# Shaping a minibinder for a RecJ OB domain-containing protein

A phenylalanine sits on a loop of the target, flanked by a leucine and a pair of glycines. Nearby lie a hydrophobic patch of strand and several basic side chains. This is the binding site on a RecJ OB domain-containing protein from a Gemmatimonadota bacterium.

Target: MSLPDVPGRGRESLQGVDMELAAKNHKATFRVLDSMEAPHGGWFLKLRFAAGDAPTLRELKGATLLVSSPDEATSFEVKVHGFPLFGGHPSDDRLHRTGRVDLHVAVLDGNERSIGLKWKVSGPLQ

Starting minibinder, 64 residues: SLETPAEIERYVRFMMRIAIFYAEGNPRVLGEYIQDFWEFVRSQGMEREDFVRLVKEEIRKAYQ

In silico complex, binder last:
């Protein structure tokens, strides 16, 4: 019997499943390998997983992420619109095997923003 | 926006690298991605000869 399945304890972080569920909220951090503006708005980002708890694709779709310049002087939020695919299908397995995921994002703050190589992307924020 | 030949070329290379990654070495799947991609790229004004050159170049790089 693992701690996560012990119903008699209130909500505590000590359950084994709770360890998994309460994962210290380690937002995933990715590094930008390449980026470009998308033809119909937003940005395409090629990301490599760097740290934290790798999210599922369900957690990524529609999520808000924080984009930061390498020196952290600039940061702003983006929303994941989806995956830049022509018939391809990303998967949790591929992300976990390769550490790679590609995203189509929209900048949320209405400002003209640029996303460059070696930038960081972290989240989901919510 | 894709206003210049250089921007269109960069877009083609960028998207080809994504398509190659998702095809995972399956040439039939990659061919299907390339066909769908060509329809959009053609609408943006790229000549077929230029598109084919770029596609072959990216495939060569990826599969060495």
């Amino acid at each position: 019997m693992s701690l996560p399945d012990v119903p008699g304890r209130g909500r505590e972080s000590l359950q084994g499943v709770d360890m998994e569920l309460a994962a210290k909220n380690h937002k995933a951090t990715f590094r930008v390998l390449d980026s470009m503006e998308a033809p119909h708005g937003g940005w395409f980002l090629k990301l490599r997983f760097a740290a934290g708890d790798a999210p599922t694709l369900r957690e990524l779709k529609g999520a808000t992420l924080l984009v930061s310049s390498p020196d952290e002087a600039t940061s702003f939020e983006v929303k994941v619109h989806g995956f830049p695919l022509f018939g391809g299908h990303p998967s949790d397995d591929r992300l976990h095997r390769t550490g790679r995921v590609d995203l189509h994002v929209a900048v949320l703050d209405g400002n003209e923003r640029s996303i460059g190589l070696k930038w960081k992307v972290s989240g989901p924020l919510q | 926006s894709l206003e210049t030949p250089a921007e269109i070329e960069r877009y083609v290379r960028f998207m080809m690298r994504i398509a190659i990654f998702y095809a995972e070495g399956n040439p039939r799947v990659l061919g299907e991605y390339i066909q769908d991609f060509w329809e959009f790229v053609r609408s943006q004004g790229m000549e077929r000869e230029d598109f084919v050159r770029l596609v072959k170049e990216e495939i060569r790089k990826a599969y060495q």

All structures and binding effects here are computed rather than measured. Each design modifies the parent sequence, meaning the best binder so far.

## Y to N at position 22

Binder Y22, in helix 1, rests against target L85, G88, P90 and R94. Does asparagine tighten or loosen binding?

Result: Tightened, by prediction, and N22 is carried forward. It keeps L85 and hydrogen-bonds to R94, so a smaller polar residue may fit better.

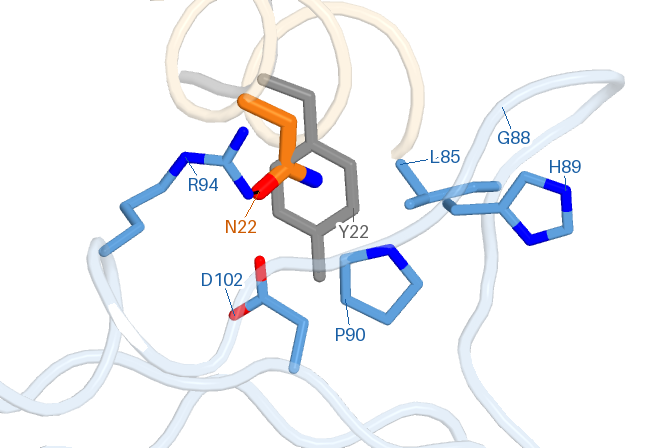
Y to N at position 22, old side chain gray and new orange, with target residues including L85 and R94 in blue. Here and below, any dashes link polar atoms that lie close in one sampled model; a bond that most other predictions lack is treated as absent in the text.

## F to R at position 14

Binder F14, in helix 1, nestles among target D34, S35, M36, F44 and K46. Does arginine affect binding?

Result: It seems to: predicted binding weakens sharply. No reliable pose emerges; the charge may sit badly beside M36 and F44.

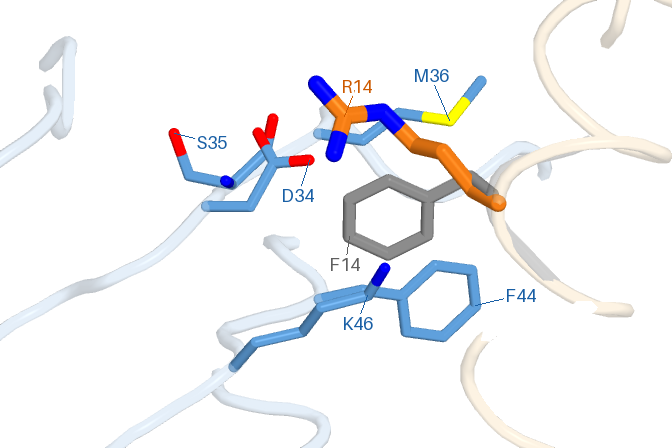
R replacing F at position 14, overlaid on the parent pose near target M36 and F44.

## F to I at position 14

Isoleucine offers the same target pocket a branched hydrocarbon. Would it disrupt binding?

Result: Yes, modelled binding is badly disrupted. The binder cannot be placed with confidence, suggesting that hydrophobicity alone is insufficient.

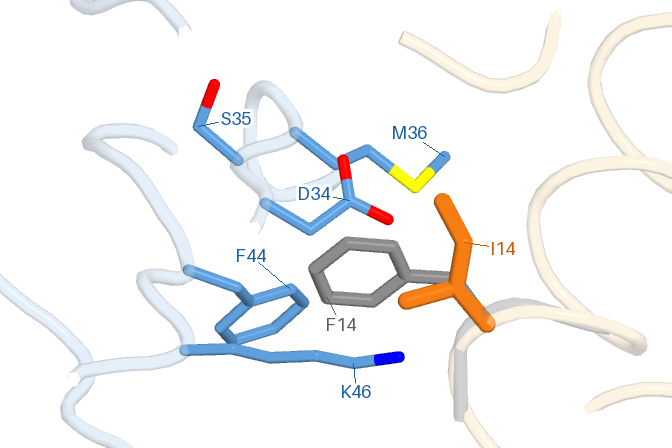
I replacing F at position 14, overlaid on the parent pose near target F44 and K46.

## Y to D at position 11, F to W at position 14

Binder Y11 touches target M36, P39 and F44, a helical turn from F14 in its pocket. Is this pair of substitutions favourable or unfavourable?

Result: Strongly unfavourable in the prediction. There is no dependable pose, and neither substitution can be singled out.

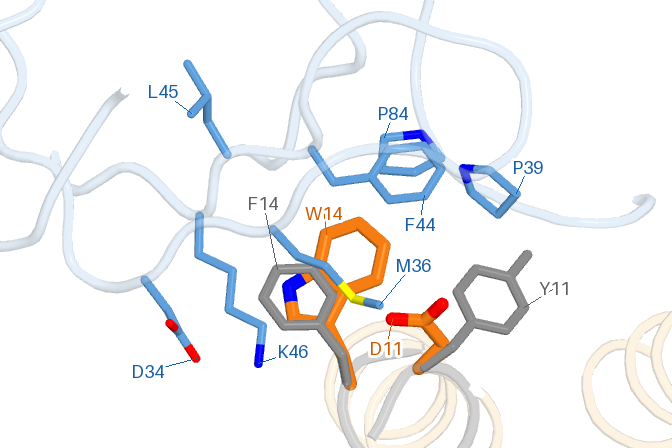
D11 and W14, overlaid on the parent pose near target M36, P39 and F44.

## F to Y at position 14, F to L at position 21

Binder F14 meets the strand pocket, while F21 lies against target R94, T98 and R100. What should these substitutions do to binding strength?

Result: Probably weaken it greatly, as computed. With no trustworthy pose, their separate effects are unclear.

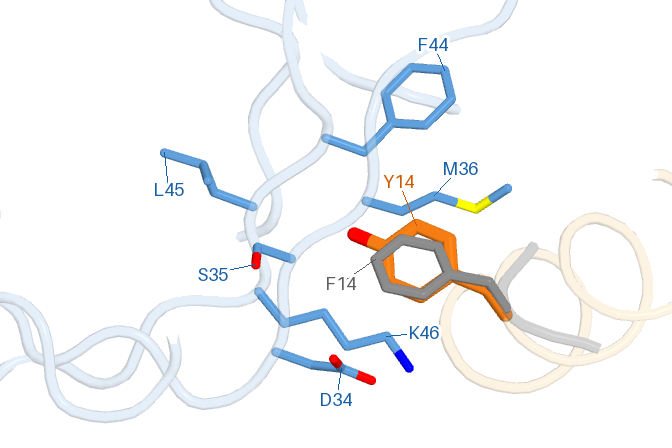
Y replacing F at position 14, overlaid on the parent pose near target D34 and F44.

## I to Q at position 18

Binder I18, in helix 1, contacts target K46, P84 and D102. With glutamine, is binding tightened or loosened?

Result: Loosened, by the look of the model. Q18 hydrogen-bonds to the target's F86 backbone and touches G87 and D102, but leaves K46 and P84. Binder F21, N22 and E24 lose contacts with target R94. Nonpolar packing here may steady the helix.

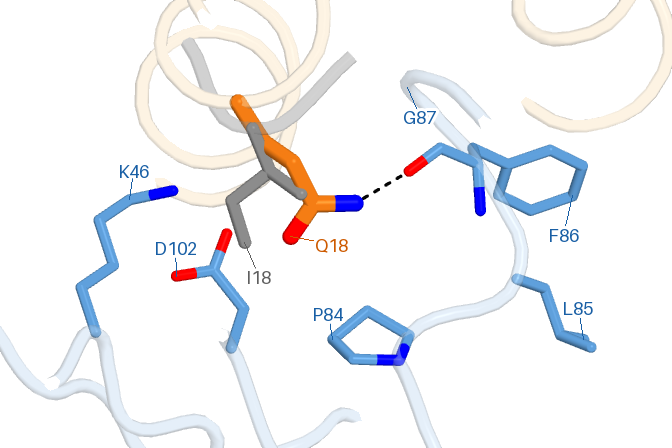
I to Q at position 18, near target P84, F86 and D102.

## L to A at position 2, F to V at position 14

Binder L2, on a loop, touches target P39, and F14 fills the strand pocket. Does shrinking both affect binding?

Result: Apparently: predicted binding falls steeply, leaving no convincing pose. Losing F14 is a plausible cause, though it is not isolated here.

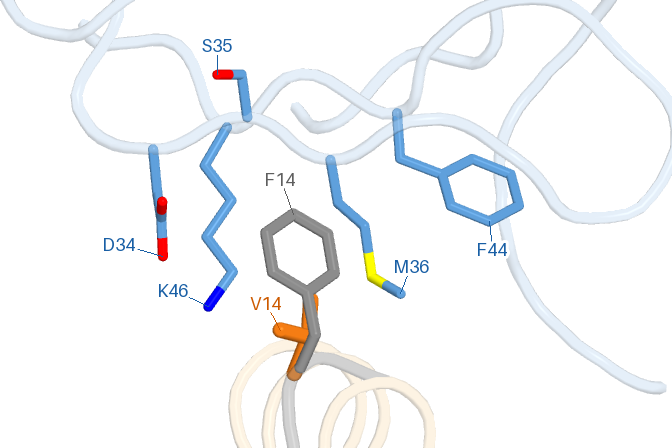
V replacing F at position 14, overlaid on the parent pose near target M36 and F44.

## D to E at position 36, F to I at position 37

In helix 2, binder D36 grazes target F86 and G87, while F37 leans on F86. Would these substitutions disrupt binding?

Result: No, they greatly enhance predicted binding, and both join the parent sequence. E36 contacts target L85 and F86 and hydrogen-bonds to the F86 and G87 backbone, perhaps thanks to its longer reach. Binder I37, I18 and Y33 now meet L85, although M15 leaves F86 and N22 loses a hydrogen bond to R94. The gain belongs to the pair.

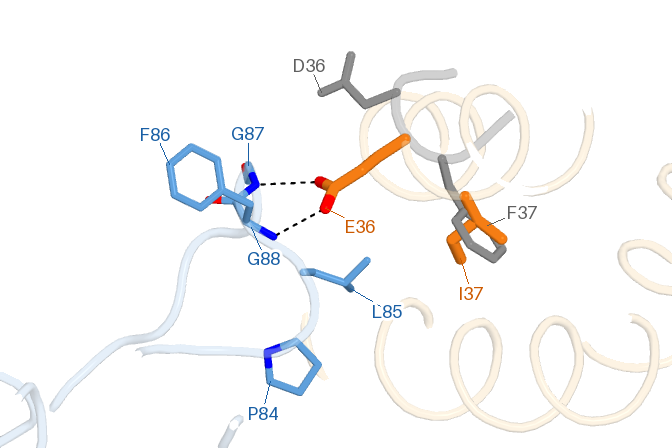
D to E at position 36 and F to I at position 37, beside target L85, F86 and G87.

## Y to M at position 11

Binder Y11 covers target M36, P39 and F44. Is methionine favourable or unfavourable?

Result: Very unfavourable, as modelled. No reliable pose remains; a flexible chain may be a poor substitute for a broad ring.

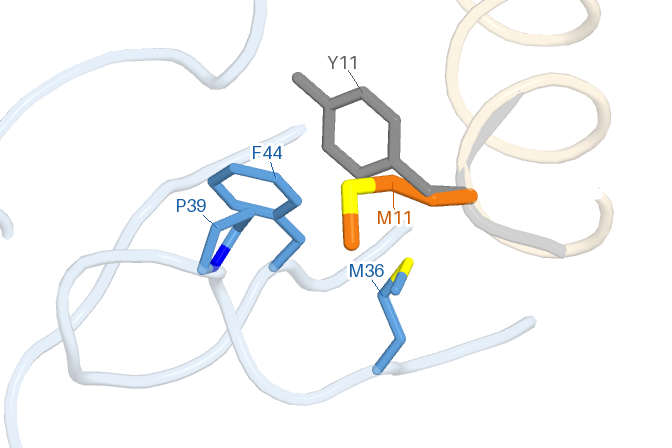
M replacing Y at position 11, overlaid on the parent pose near target M36, P39 and F44.

## N to Y at position 22, E to K at position 36

Binder N22 hydrogen-bonds through its backbone to target R94, and E36 holds the F86 and G87 backbone. What might this pair do to binding?

Result: Probably weaken it severely, the prediction says. Y22 gains packing and hydrogen bonds to target D102, but K36 retains only packing with F86. Lysine cannot accept hydrogen bonds as glutamate does, which may contribute.

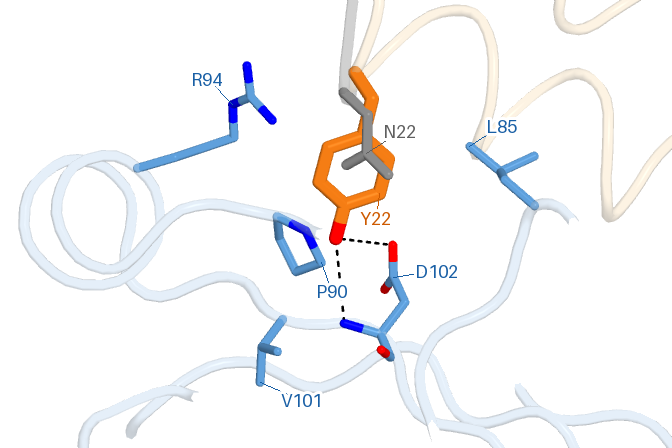
N to Y at position 22, near target L85, R94 and D102.

## E to I at position 36

Binder E36 both packs against and hydrogen-bonds to the target loop. Does isoleucine tighten or loosen binding?

Result: Loosened, by prediction. I36 only brushes target L85, and the missing hydrogen bonds probably matter.

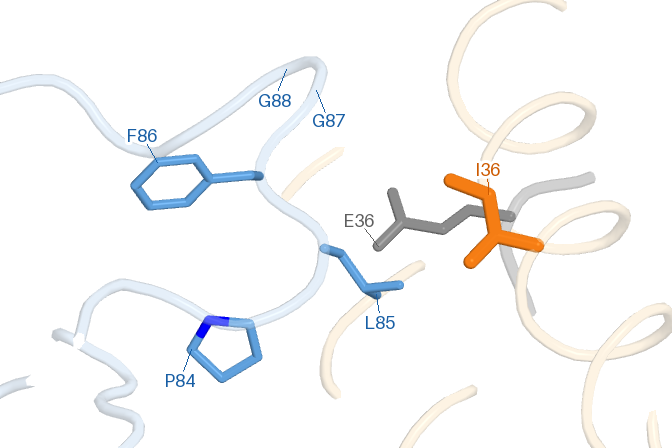
E to I at position 36, beside target L85, F86 and G87.

## A to Y at position 19

Binder A19, in helix 1, scarcely reaches target L85. Does tyrosine affect binding?

Result: It seems to: computed binding is much weaker. Y19 meets L85, but binder I18 and Y33 lose it, and M15 loses target P84. The ring may crowd out its neighbours.

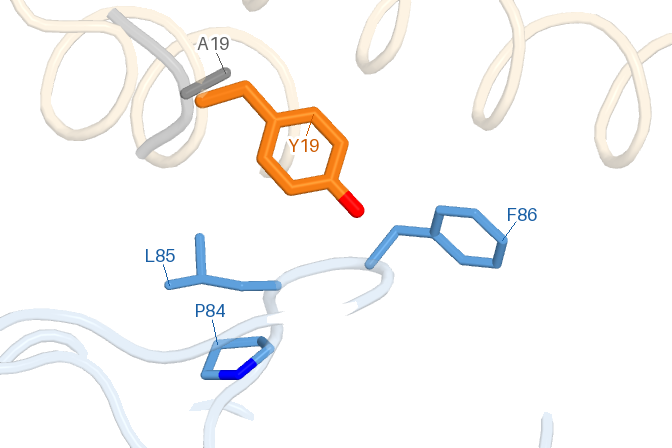
A to Y at position 19, beside target P84, L85 and F86.

## L to V at position 2, F to I at position 14

Binder L2 contacts target P39, and F14 sits against M36 and F44. Would these substitutions disrupt binding?

Result: Yes, predicted binding is heavily disrupted, with no credible pose. Isoleucine at position 14 does similar damage alone, making it the likely cause.

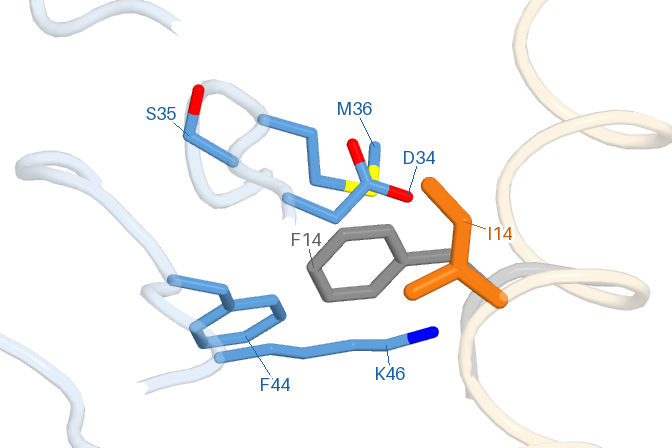
I replacing F at position 14, overlaid on the parent pose near target M36 and K46.

## A to L at position 19, Y to A at position 33

Binder A19 skims target L85. Y33, in helix 2, touches target L85 and G88 and hydrogen-bonds to the H89 backbone. Are the substitutions favourable or unfavourable?

Result: Unfavourable, as computed. Both new residues reach target F86, and L19 meets L85, which binder M15, I18 and E36 lose. Added bulk, the missing ring or both could be responsible.

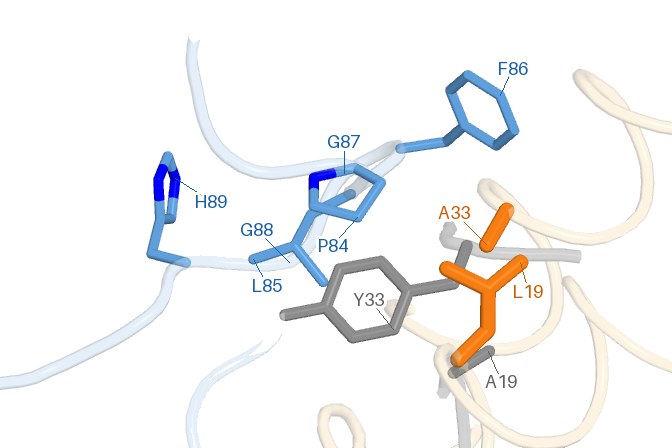
A to L at position 19 and Y to A at position 33, near target L85, F86 and H89.

## F to Y at position 14

Tyrosine adds a hydroxyl to the binder ring lying among target D34, M36 and F44. What would you expect for binding?

Result: Probably a large loss, by prediction. The pose becomes uncertain, hinting that the pocket cannot accommodate even this polar addition.

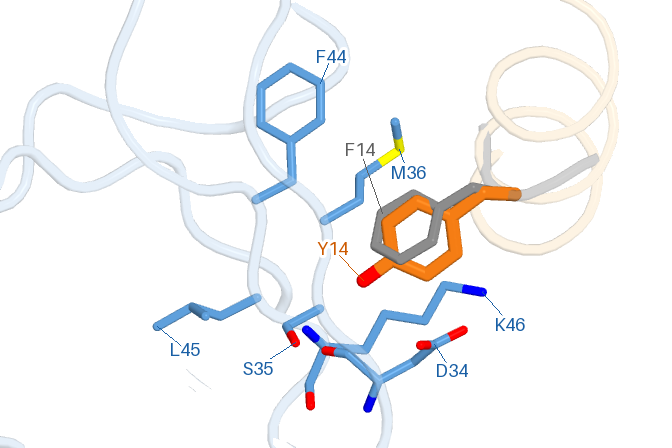
Y replacing F at position 14, overlaid on the parent pose near target F44 and K46.

## E to D at position 36

Binder E36 reaches the backbone of target F86 and G87. With aspartate, is binding tightened or loosened?

Result: Loosened considerably, in the model. D36 touches F86 without those hydrogen bonds, and binder I37 loses target L85. The charge is unchanged, so reach seems to matter.

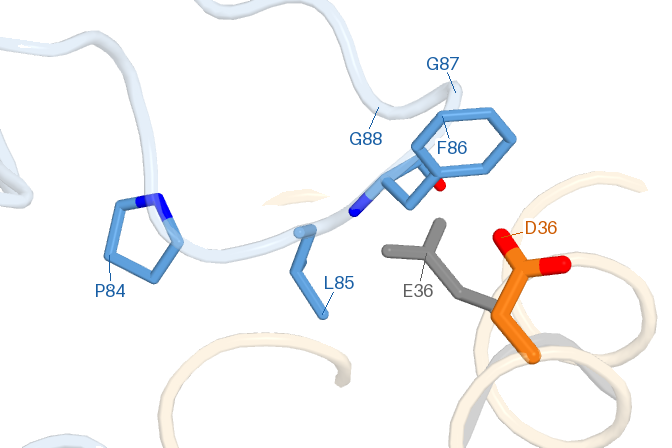
E to D at position 36, beside target F86 and G87.

## M to V at position 15, E to D at position 24

Binder M15, in helix 1, contacts target F44, P84 and L85. E24, on a binder loop, forms salt bridges with target R94 and R97. Does shortening both affect binding?

Result: It appears to: predicted binding drops sharply. No dependable pose shows which substitution is responsible.

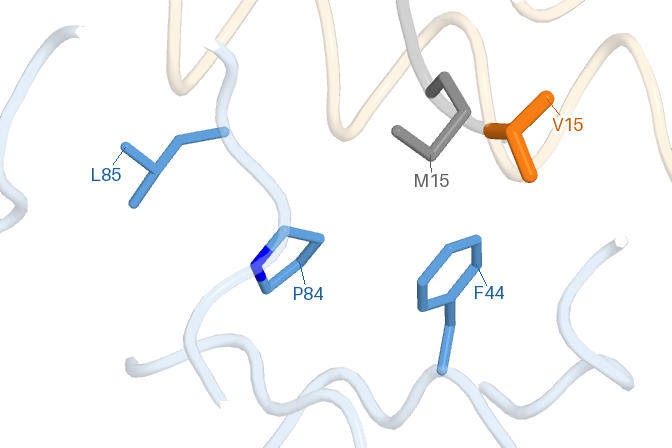
M to V at position 15, near target F44, P84 and L85.

## R to E at position 17

Binder R17, in helix 1, makes only glancing contact with target K46. Would glutamate disrupt binding?

Result: No, it greatly enhances modelled binding and is kept. E17 forms salt bridges with target K46 and R100, probably turning repulsion into attraction. Binder N22 also gains a hydrogen bond to the target's G88 backbone.

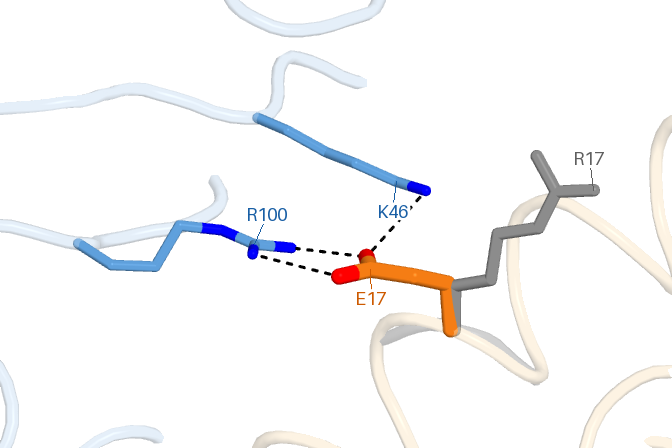
R to E at position 17, beside target K46 and R100.

## What this target wants

The best design carries E17, N22, E36 and I37, and is predicted to bind far better than the start.

Its sequence: SLETPAEIERYVRFMMEIAIFNAEGNPRVLGEYIQEIWEFVRSQGMEREDFVRLVKEEIRKAYQ

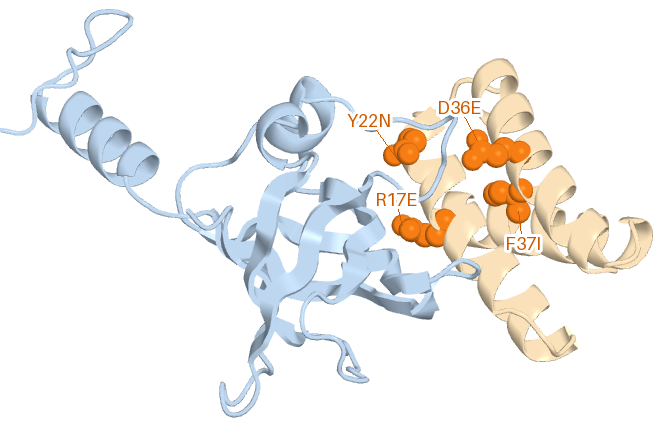
The final complex, target pale blue and binder pale orange, with side chains that differ from the start as orange spheres.

The predictions favour aromatic binder residues against the patch around target M36 and F44: tyrosine at position 11 and specifically phenylalanine at 14. Every design replacing either fares far worse.

Around target P84 and L85, they favour nonpolar I18 and a small A19, with binder M15, Y33 and I37 completing the packing, though those three are never varied alone. Position 36 prefers glutamate, long enough to hydrogen-bond to the loop backbone, and position 22 prefers asparagine to tyrosine.

The target's basic residues suit acidic partners: binder E17 for K46 and R100 and, judging from contacts, E24 for R94 and R97. The predictions argue against arginine at 17, glutamine at 18, bulk at 19, and a shorter, nonpolar or probably positive side chain at 36.